User: The target is acylphosphatase from Hyphomicrobiales.

Target sequence: MSDLLTIHVLIEGRVQGVGYRAWCADEAIARDLSGWVRNLKSGAVEAVFSGNKETVSDMLDAVWHGPRFARVRTVNELDVVEPSNGSFEIRDTA

Starting minibinder: SLDELYEEYAPYLSEENRRIIRKILRRGERYPPEERFRHMLRSVRRFLSREETEIFRRLYRKHFGQ

Structure prediction before any mutation:
Amino acid sequence: MSDLLTIHVLIEGRVQGVGYRAWCADEAIARDLSGWVRNLKSGAVEAVFSGNKETVSDMLDAVWHGPRFARVRTVNELDVVEPSNGSFEIRDTA
Amino acid sequence: SLDELYEEYAPYLSEENRRIIRKILRRGERYPPEERFRHMLRSVRRFLSREETEIFRRLYRKHFGQ
Repeated sequence: MSDLLTIHVLIEGRVQGVGYRAWCADEAIARDLSGWVRNLKSGAVEAVFSGNKETVSDMLDAVWHGPRFARVRTVNELDVVEPSNGSFEIRDTA
Repeated sequence: SLDELYEEYAPYLSEENRRIIRKILRRGERYPPEERFRHMLRSVRRFLSREETEIFRRLYRKHFGQ
């Protein structure tokens, strides 16, 4: 069985108001990843991805590109994460 | 260069981890040179073993003077 990996990221740049969360959820679901995405009041997008190690790595590449009108400046991996299971969801703005 | 680092690192890695490392290096290049090690190392630590991470640290220092 493949090892599951969970990664927690803070995404900064022009990433709100450009369809980022919906795009992110669609990409994660297409790749069979668990987790969630939400806007932060700071203007950042926060996400958790859980799944196959290489799939999570590929998702990080996708996150850097984002949807067509996004301009991602940084993707910071955070140290503390808990594994996620179930369907990928969009969470309320925090 | 990062290409030279990769060539020296690859023999320590599985095929899967070689693919993962190439992506980590590519993503890290988006940052200014002075920030690359921090961003790359954090990701290496997440995806690879402790032993593989220490090899990365040593090789990065060798090639870039960290």

Advisor: All the structures and binding effects that follow come from computation, not measurement.

User: What does p.His39Pro do in the first round?

Advisor: It is predicted to bind worse. His39, in binder helix 3, only grazes target Asn76, and proline makes no lasting contact. Proline's tendency to disrupt helices may matter more than that small loss.

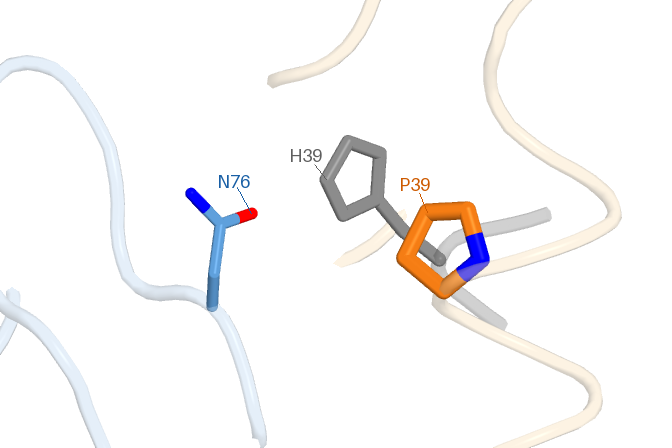
The p.His39Pro substitution near target Asn76, with the old side chain gray, the new one orange and the target blue. The close-ups each come from a single predicted structure, whose polar contacts are dashed; the text follows the consensus of the predictions, so the two can differ.

User: And p.Ile20Leu, in helix 2?

Advisor: Predicted binding is weaker than for the start. Ile20 rests against target Lys53, while the leucine variant cannot be placed reliably. Both are hydrophobic, so shape may matter here.

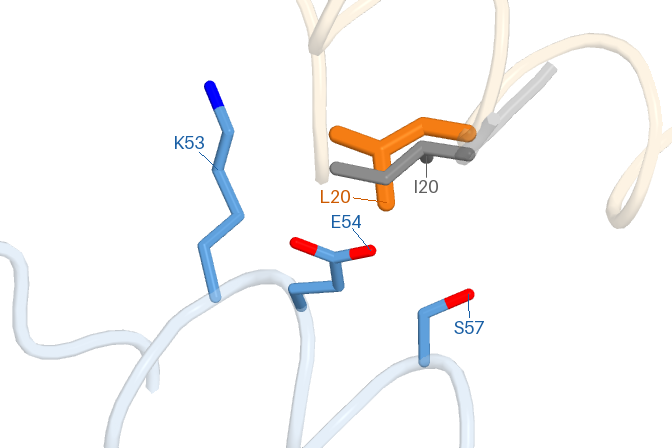
Binder p.Ile20Leu with target Lys53, Glu54 and Ser57.

User: What about p.Asn17Glu/p.Tyr31Leu?

Advisor: The pair badly underperforms in silico. Originally, Asn17 in helix 2 hydrogen-bonds to target Lys53, and the loop residue Tyr31 lies against target Trp64 and Thr74, bonding to Val75's backbone. The variant has no dependable pose, and either substitution could be responsible.

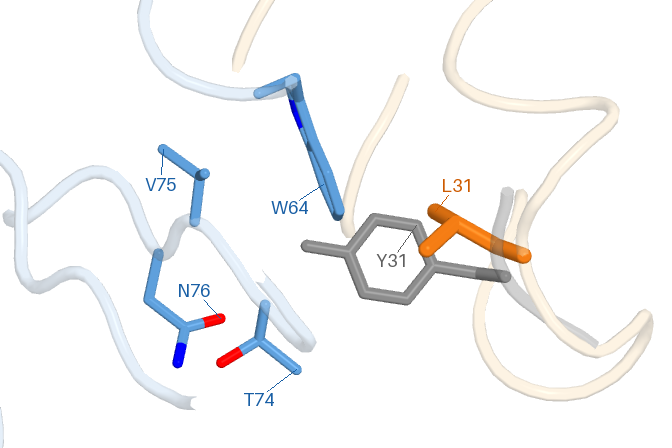
Binder p.Tyr31Leu, overlaid on the earlier pose, with target Trp64, Thr74 and Val75.

User: How does p.Lys23Ser/p.His39Arg fare?

Advisor: Predicted binding is sharply reduced. Serine removes the helix 2 charge that pairs with target Asp58, while arginine replaces a histidine marginal to the interface. The new complex is uncertain, and the two effects cannot be separated.

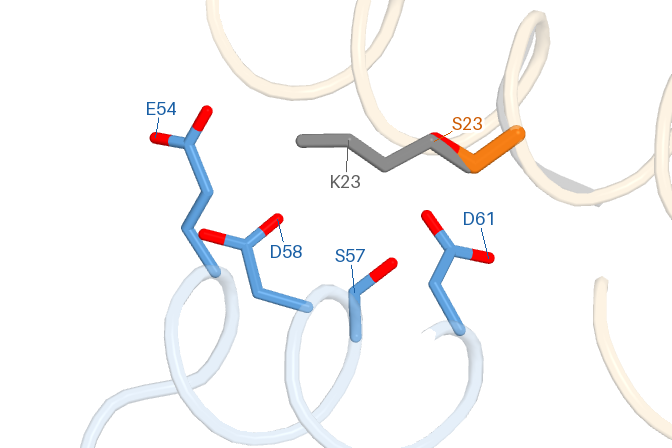
Binder p.Lys23Ser on the earlier pose, near target Asp58 and Asp61.

User: What happens with p.Glu16Lys?

Advisor: It is predicted to be very harmful. Glu16, in helix 2, sits near the similarly charged target Glu54, so lysine might seem a natural partner. Yet no convincing pose emerges, and the contacts do not explain why.

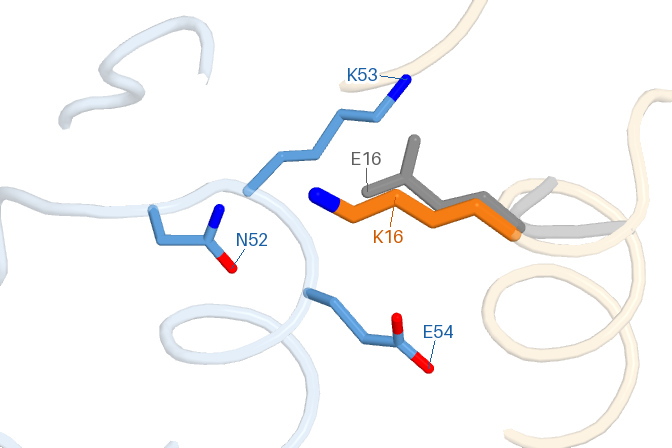
Binder p.Glu16Lys on the earlier pose, beside target Lys53 and Glu54.

User: And p.Glu16Ile/p.Tyr31Ala?

Advisor: This variant is predicted to bind far worse, with its placement unresolved. Isoleucine removes the charge near target Glu54, and alanine removes the ring against target Trp64 and Thr74. Lost aromatic packing is a plausible cause, though not isolated here.

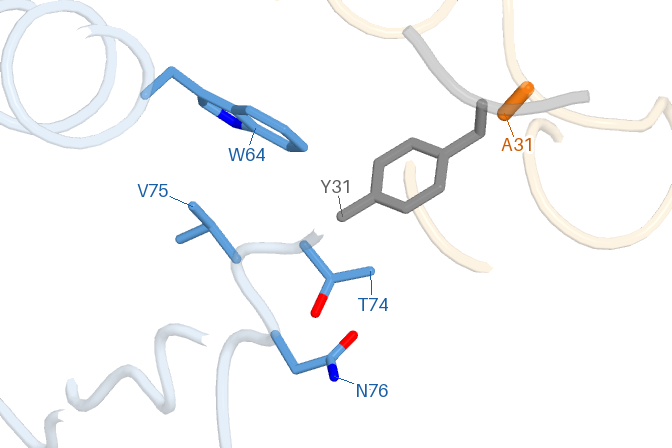
Binder p.Tyr31Ala on the earlier pose, with target Trp64 and Thr74.

User: What does p.Ser43Lys do?

Advisor: Predicted binding is much weaker. Ser43, in helix 3, hydrogen-bonds to target Glu77. Lysine would complement that charge, but the variant has no clear docking position, perhaps because the longer side chain lacks room.

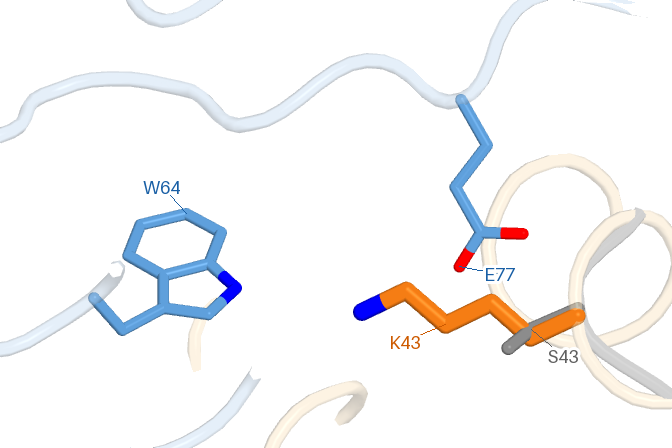
Binder p.Ser43Lys superposed on the earlier pose, with target Trp64 and Glu77.

User: How about p.Lys23Leu?

Advisor: It underperforms heavily in silico. Leucine cannot keep the salt bridge to target Asp58, and no trustworthy pose results. The bridge need not be the reason, since a bulky hydrophobic group may simply suit this acidic patch poorly.

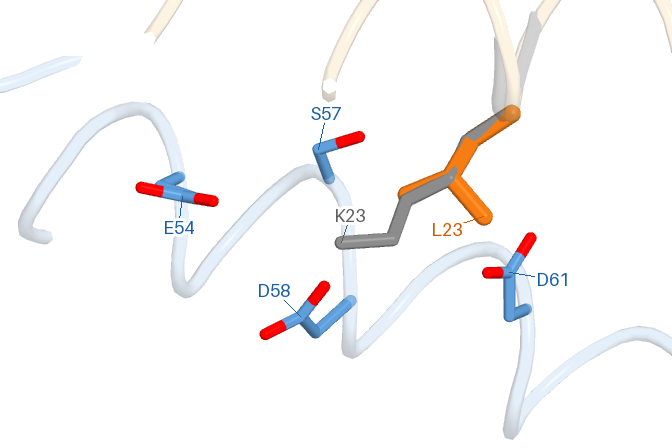
Binder p.Lys23Leu on the earlier pose, near target Ser57, Asp58 and Asp61.

User: And p.Arg30Ser?

Advisor: Predicted binding is greatly reduced. Arg30, in helix 2, lies against target Trp64. Serine is probably too short to cover that ring, although the variant's own contacts are uncertain.

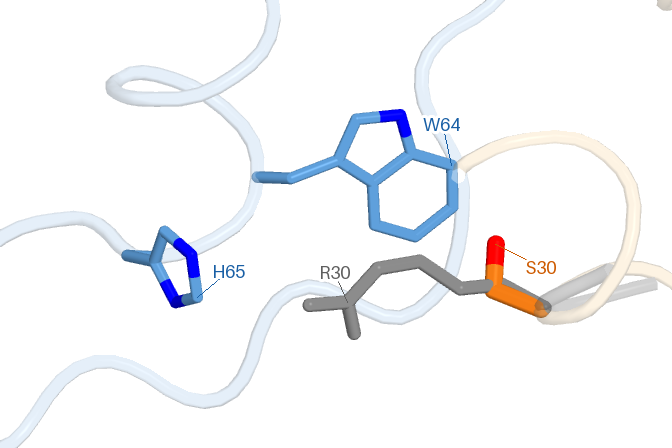
Binder p.Arg30Ser on the earlier pose, beside target Trp64 and His65.

User: What comes of p.Arg19Glu?

Advisor: It is predicted to be harmful. Arg19, also in helix 2, leans on target Glu54 and forms a salt bridge with it. The variant is not reliably placed, plausibly because glutamate turns attraction into repulsion.

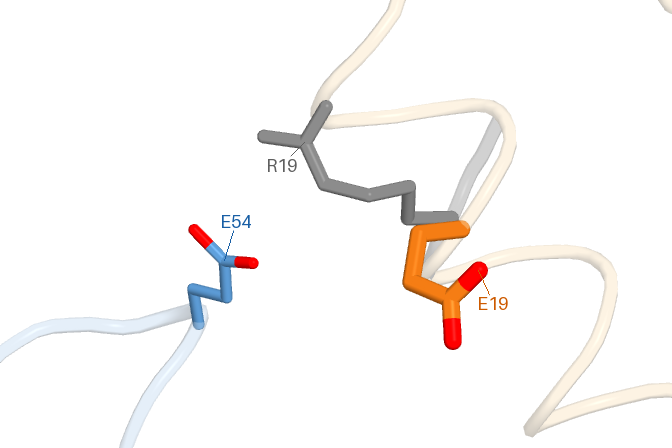
Binder p.Arg19Glu with target Glu54.

User: How does p.Lys23Arg/p.Tyr31Leu compare?

Advisor: It is predicted to bind much worse, so the start remains the running best. Arginine keeps the charge that pairs with target Asp58, but leucine gives up the ring against target Trp64, and the pose is doubtful. Both variants containing Leu31 fare badly, which casts suspicion on it without isolating it.

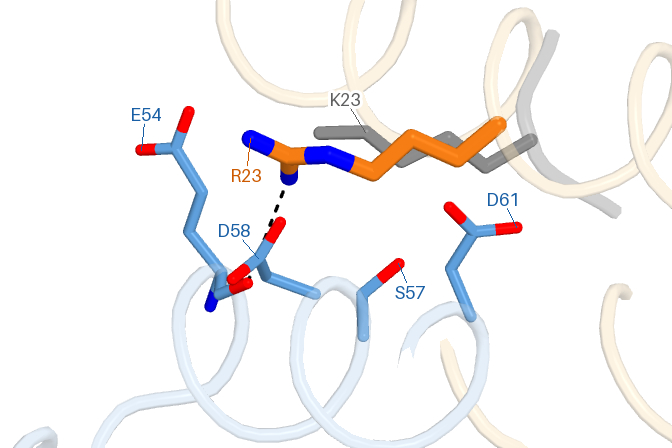
Binder p.Lys23Arg near target Asp58 and Asp61.

User: What about p.Lys23Gly?

Advisor: Predicted binding is far stronger, making this the running best. The bridge to target Asp58 disappears, and Gly23 only brushes target Asp61, but binder Glu16 and Ile20 both gain packing against target Glu54. Glycine usually destabilizes helices, yet here having no side chain may let helix 2 settle more snugly than leucine allows.

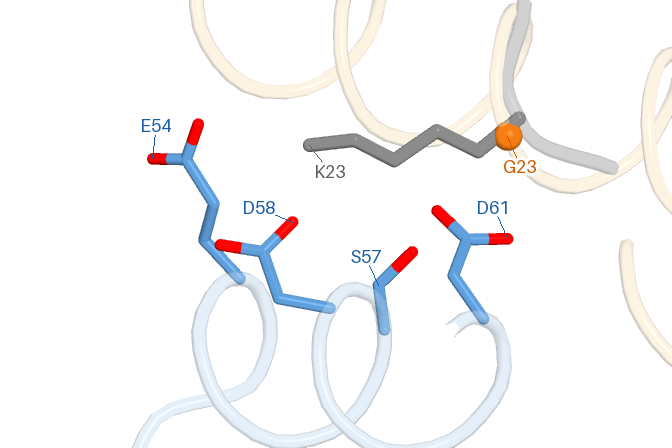
Binder p.Lys23Gly with target Glu54, Asp58 and Asp61.

User: With Gly23 carried forward, what does p.Ile20Glu do?

Advisor: It falls far behind the running best in silico. Ile20 now touches target Lys53 and Glu54, whereas the glutamate variant lacks a credible pose. A charge probably fits badly where isoleucine supplies nonpolar packing.

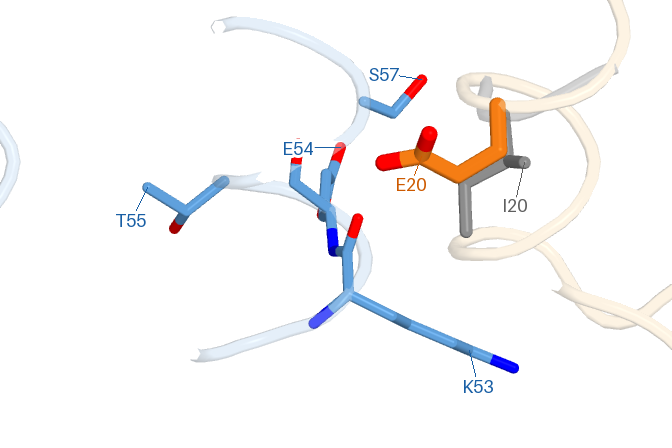
Binder p.Ile20Glu on the earlier pose, with target Lys53 and Glu54.

User: And p.Tyr31Phe/p.Arg46Leu?

Advisor: The pair outperforms the running best in silico, and both substitutions are kept. Phe31 still meets target Trp64 and Thr74, without the hydrogen bond to Val75. In helix 3, Leu46 retains contact with target Ile7 and trades arginine's bonds to the Leu78 and Asp79 backbone for packing against Glu77. Binder Arg27 also gains a hydrogen bond to target Ser57. Packing may outweigh the lost bonds, but neither substitution can take sole credit.

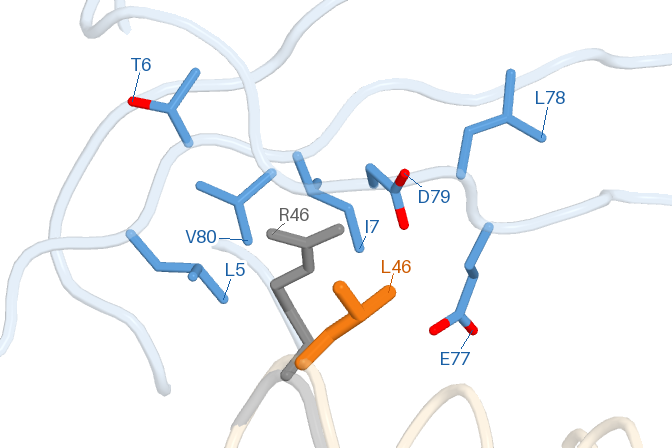
Binder p.Arg46Leu among target Ile7, Glu77, Leu78, Asp79 and Val80.

User: What does a round with p.Glu16Val show?

Advisor: Predicted binding is improved, and Val16 joins the running best. It keeps the packing against target Glu54 while removing a negative charge near that residue and target Asp3. Binder Leu46 gains contact with target Val80, and binder Arg42 exchanges a salt bridge with target Asp79 for a hydrogen bond to Leu78's backbone. Given the result with lysine, a compact, neutral side chain seems to suit position 16.

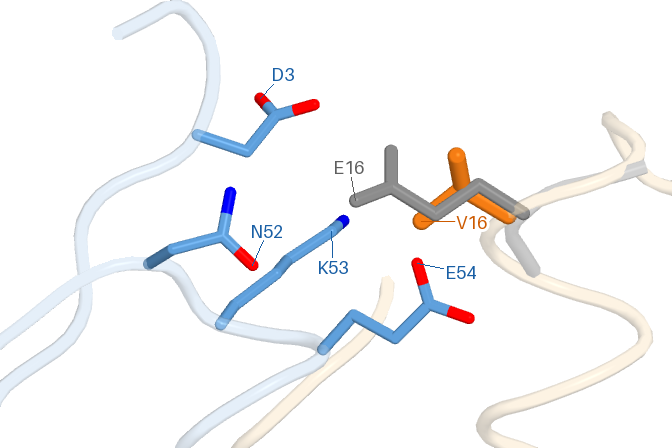
Binder p.Glu16Val near target Asp3 and Glu54.

User: How about p.Glu54Ala, at the binder's own position 54?

Advisor: Predicted binding is essentially unchanged, and the substitution is not kept. At this helix 4 position, neither side chain makes sustained contact with the target.

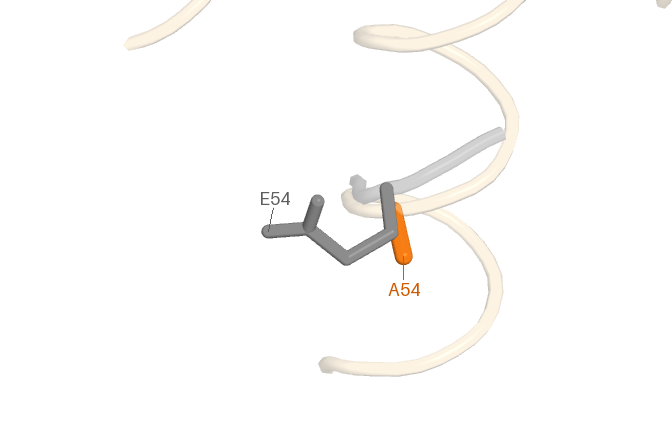
Binder p.Glu54Ala, with no target residue close enough to draw.

User: And p.Ile20Asp?

Advisor: It is predicted to be severely harmful. Isoleucine's packing against target Lys53 and Glu54 gives way to an unresolved pose. Since leucine and glutamate also lose ground, this position seems to need both isoleucine's shape and its nonpolar character.

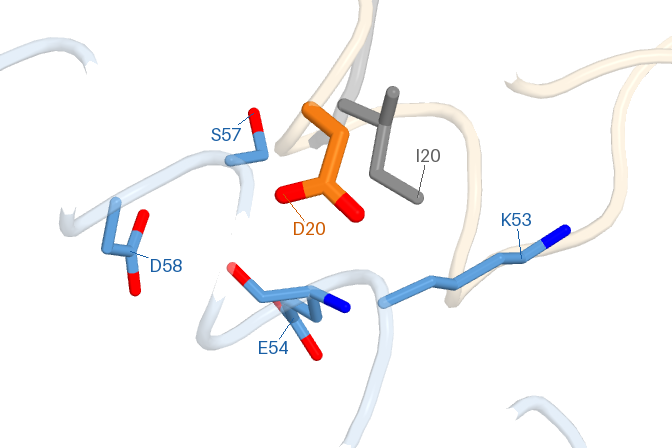
Binder p.Ile20Asp on the earlier pose, with target Lys53, Glu54 and Asp58.

User: Which design is best overall?

Advisor: The one carrying p.Glu16Val/p.Lys23Gly/p.Tyr31Phe/p.Arg46Leu. It is predicted to bind far better than the start, with a confidently modelled interface.

Final sequence: SLDELYEEYAPYLSEVNRRIIRGILRRGERFPPEERFRHMLRSVRLFLSREETEIFRRLYRKHFGQ

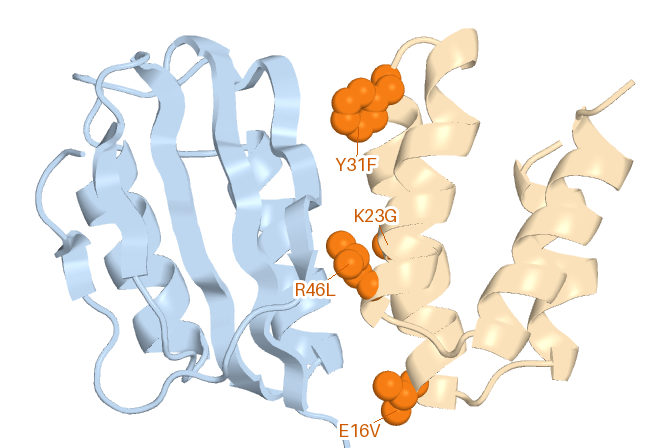
The final complex, with the target pale blue, the binder pale orange and side chains that differ from the start as orange spheres.

User: What does this target want from a binder?

Advisor: The predictions favor close packing supported by polar contacts. Along the target's helix, that means compact, nonpolar binder Val16 and Ile20 by target Lys53 and Glu54, and glycine at binder position 23. Target Trp64 appears to want an aromatic ring at binder position 31 and the long side chain of Arg30. Binder Leu46 covers the target's strands, while Phe47, never varied, spans target Leu5, Ile7, Val56 and Leu60.

Among the modelled polar contacts, binder Arg19 pairs with target Glu54, and binder Arg26 and Arg27 with target Asp61. Binder Asn17 bonds to target Lys53, and binder Arg42 and Ser43 to target Glu77. Of these, only Arg19 and Ser43 are tested individually.

On the binder, the predictions argue against replacing Ile20, shortening Arg30, reversing the charge at 16 or 19, and placing leucine at 23, proline at 39 or lysine at 43. They favor side chains that fit the surface, and an opposite charge alone is not enough.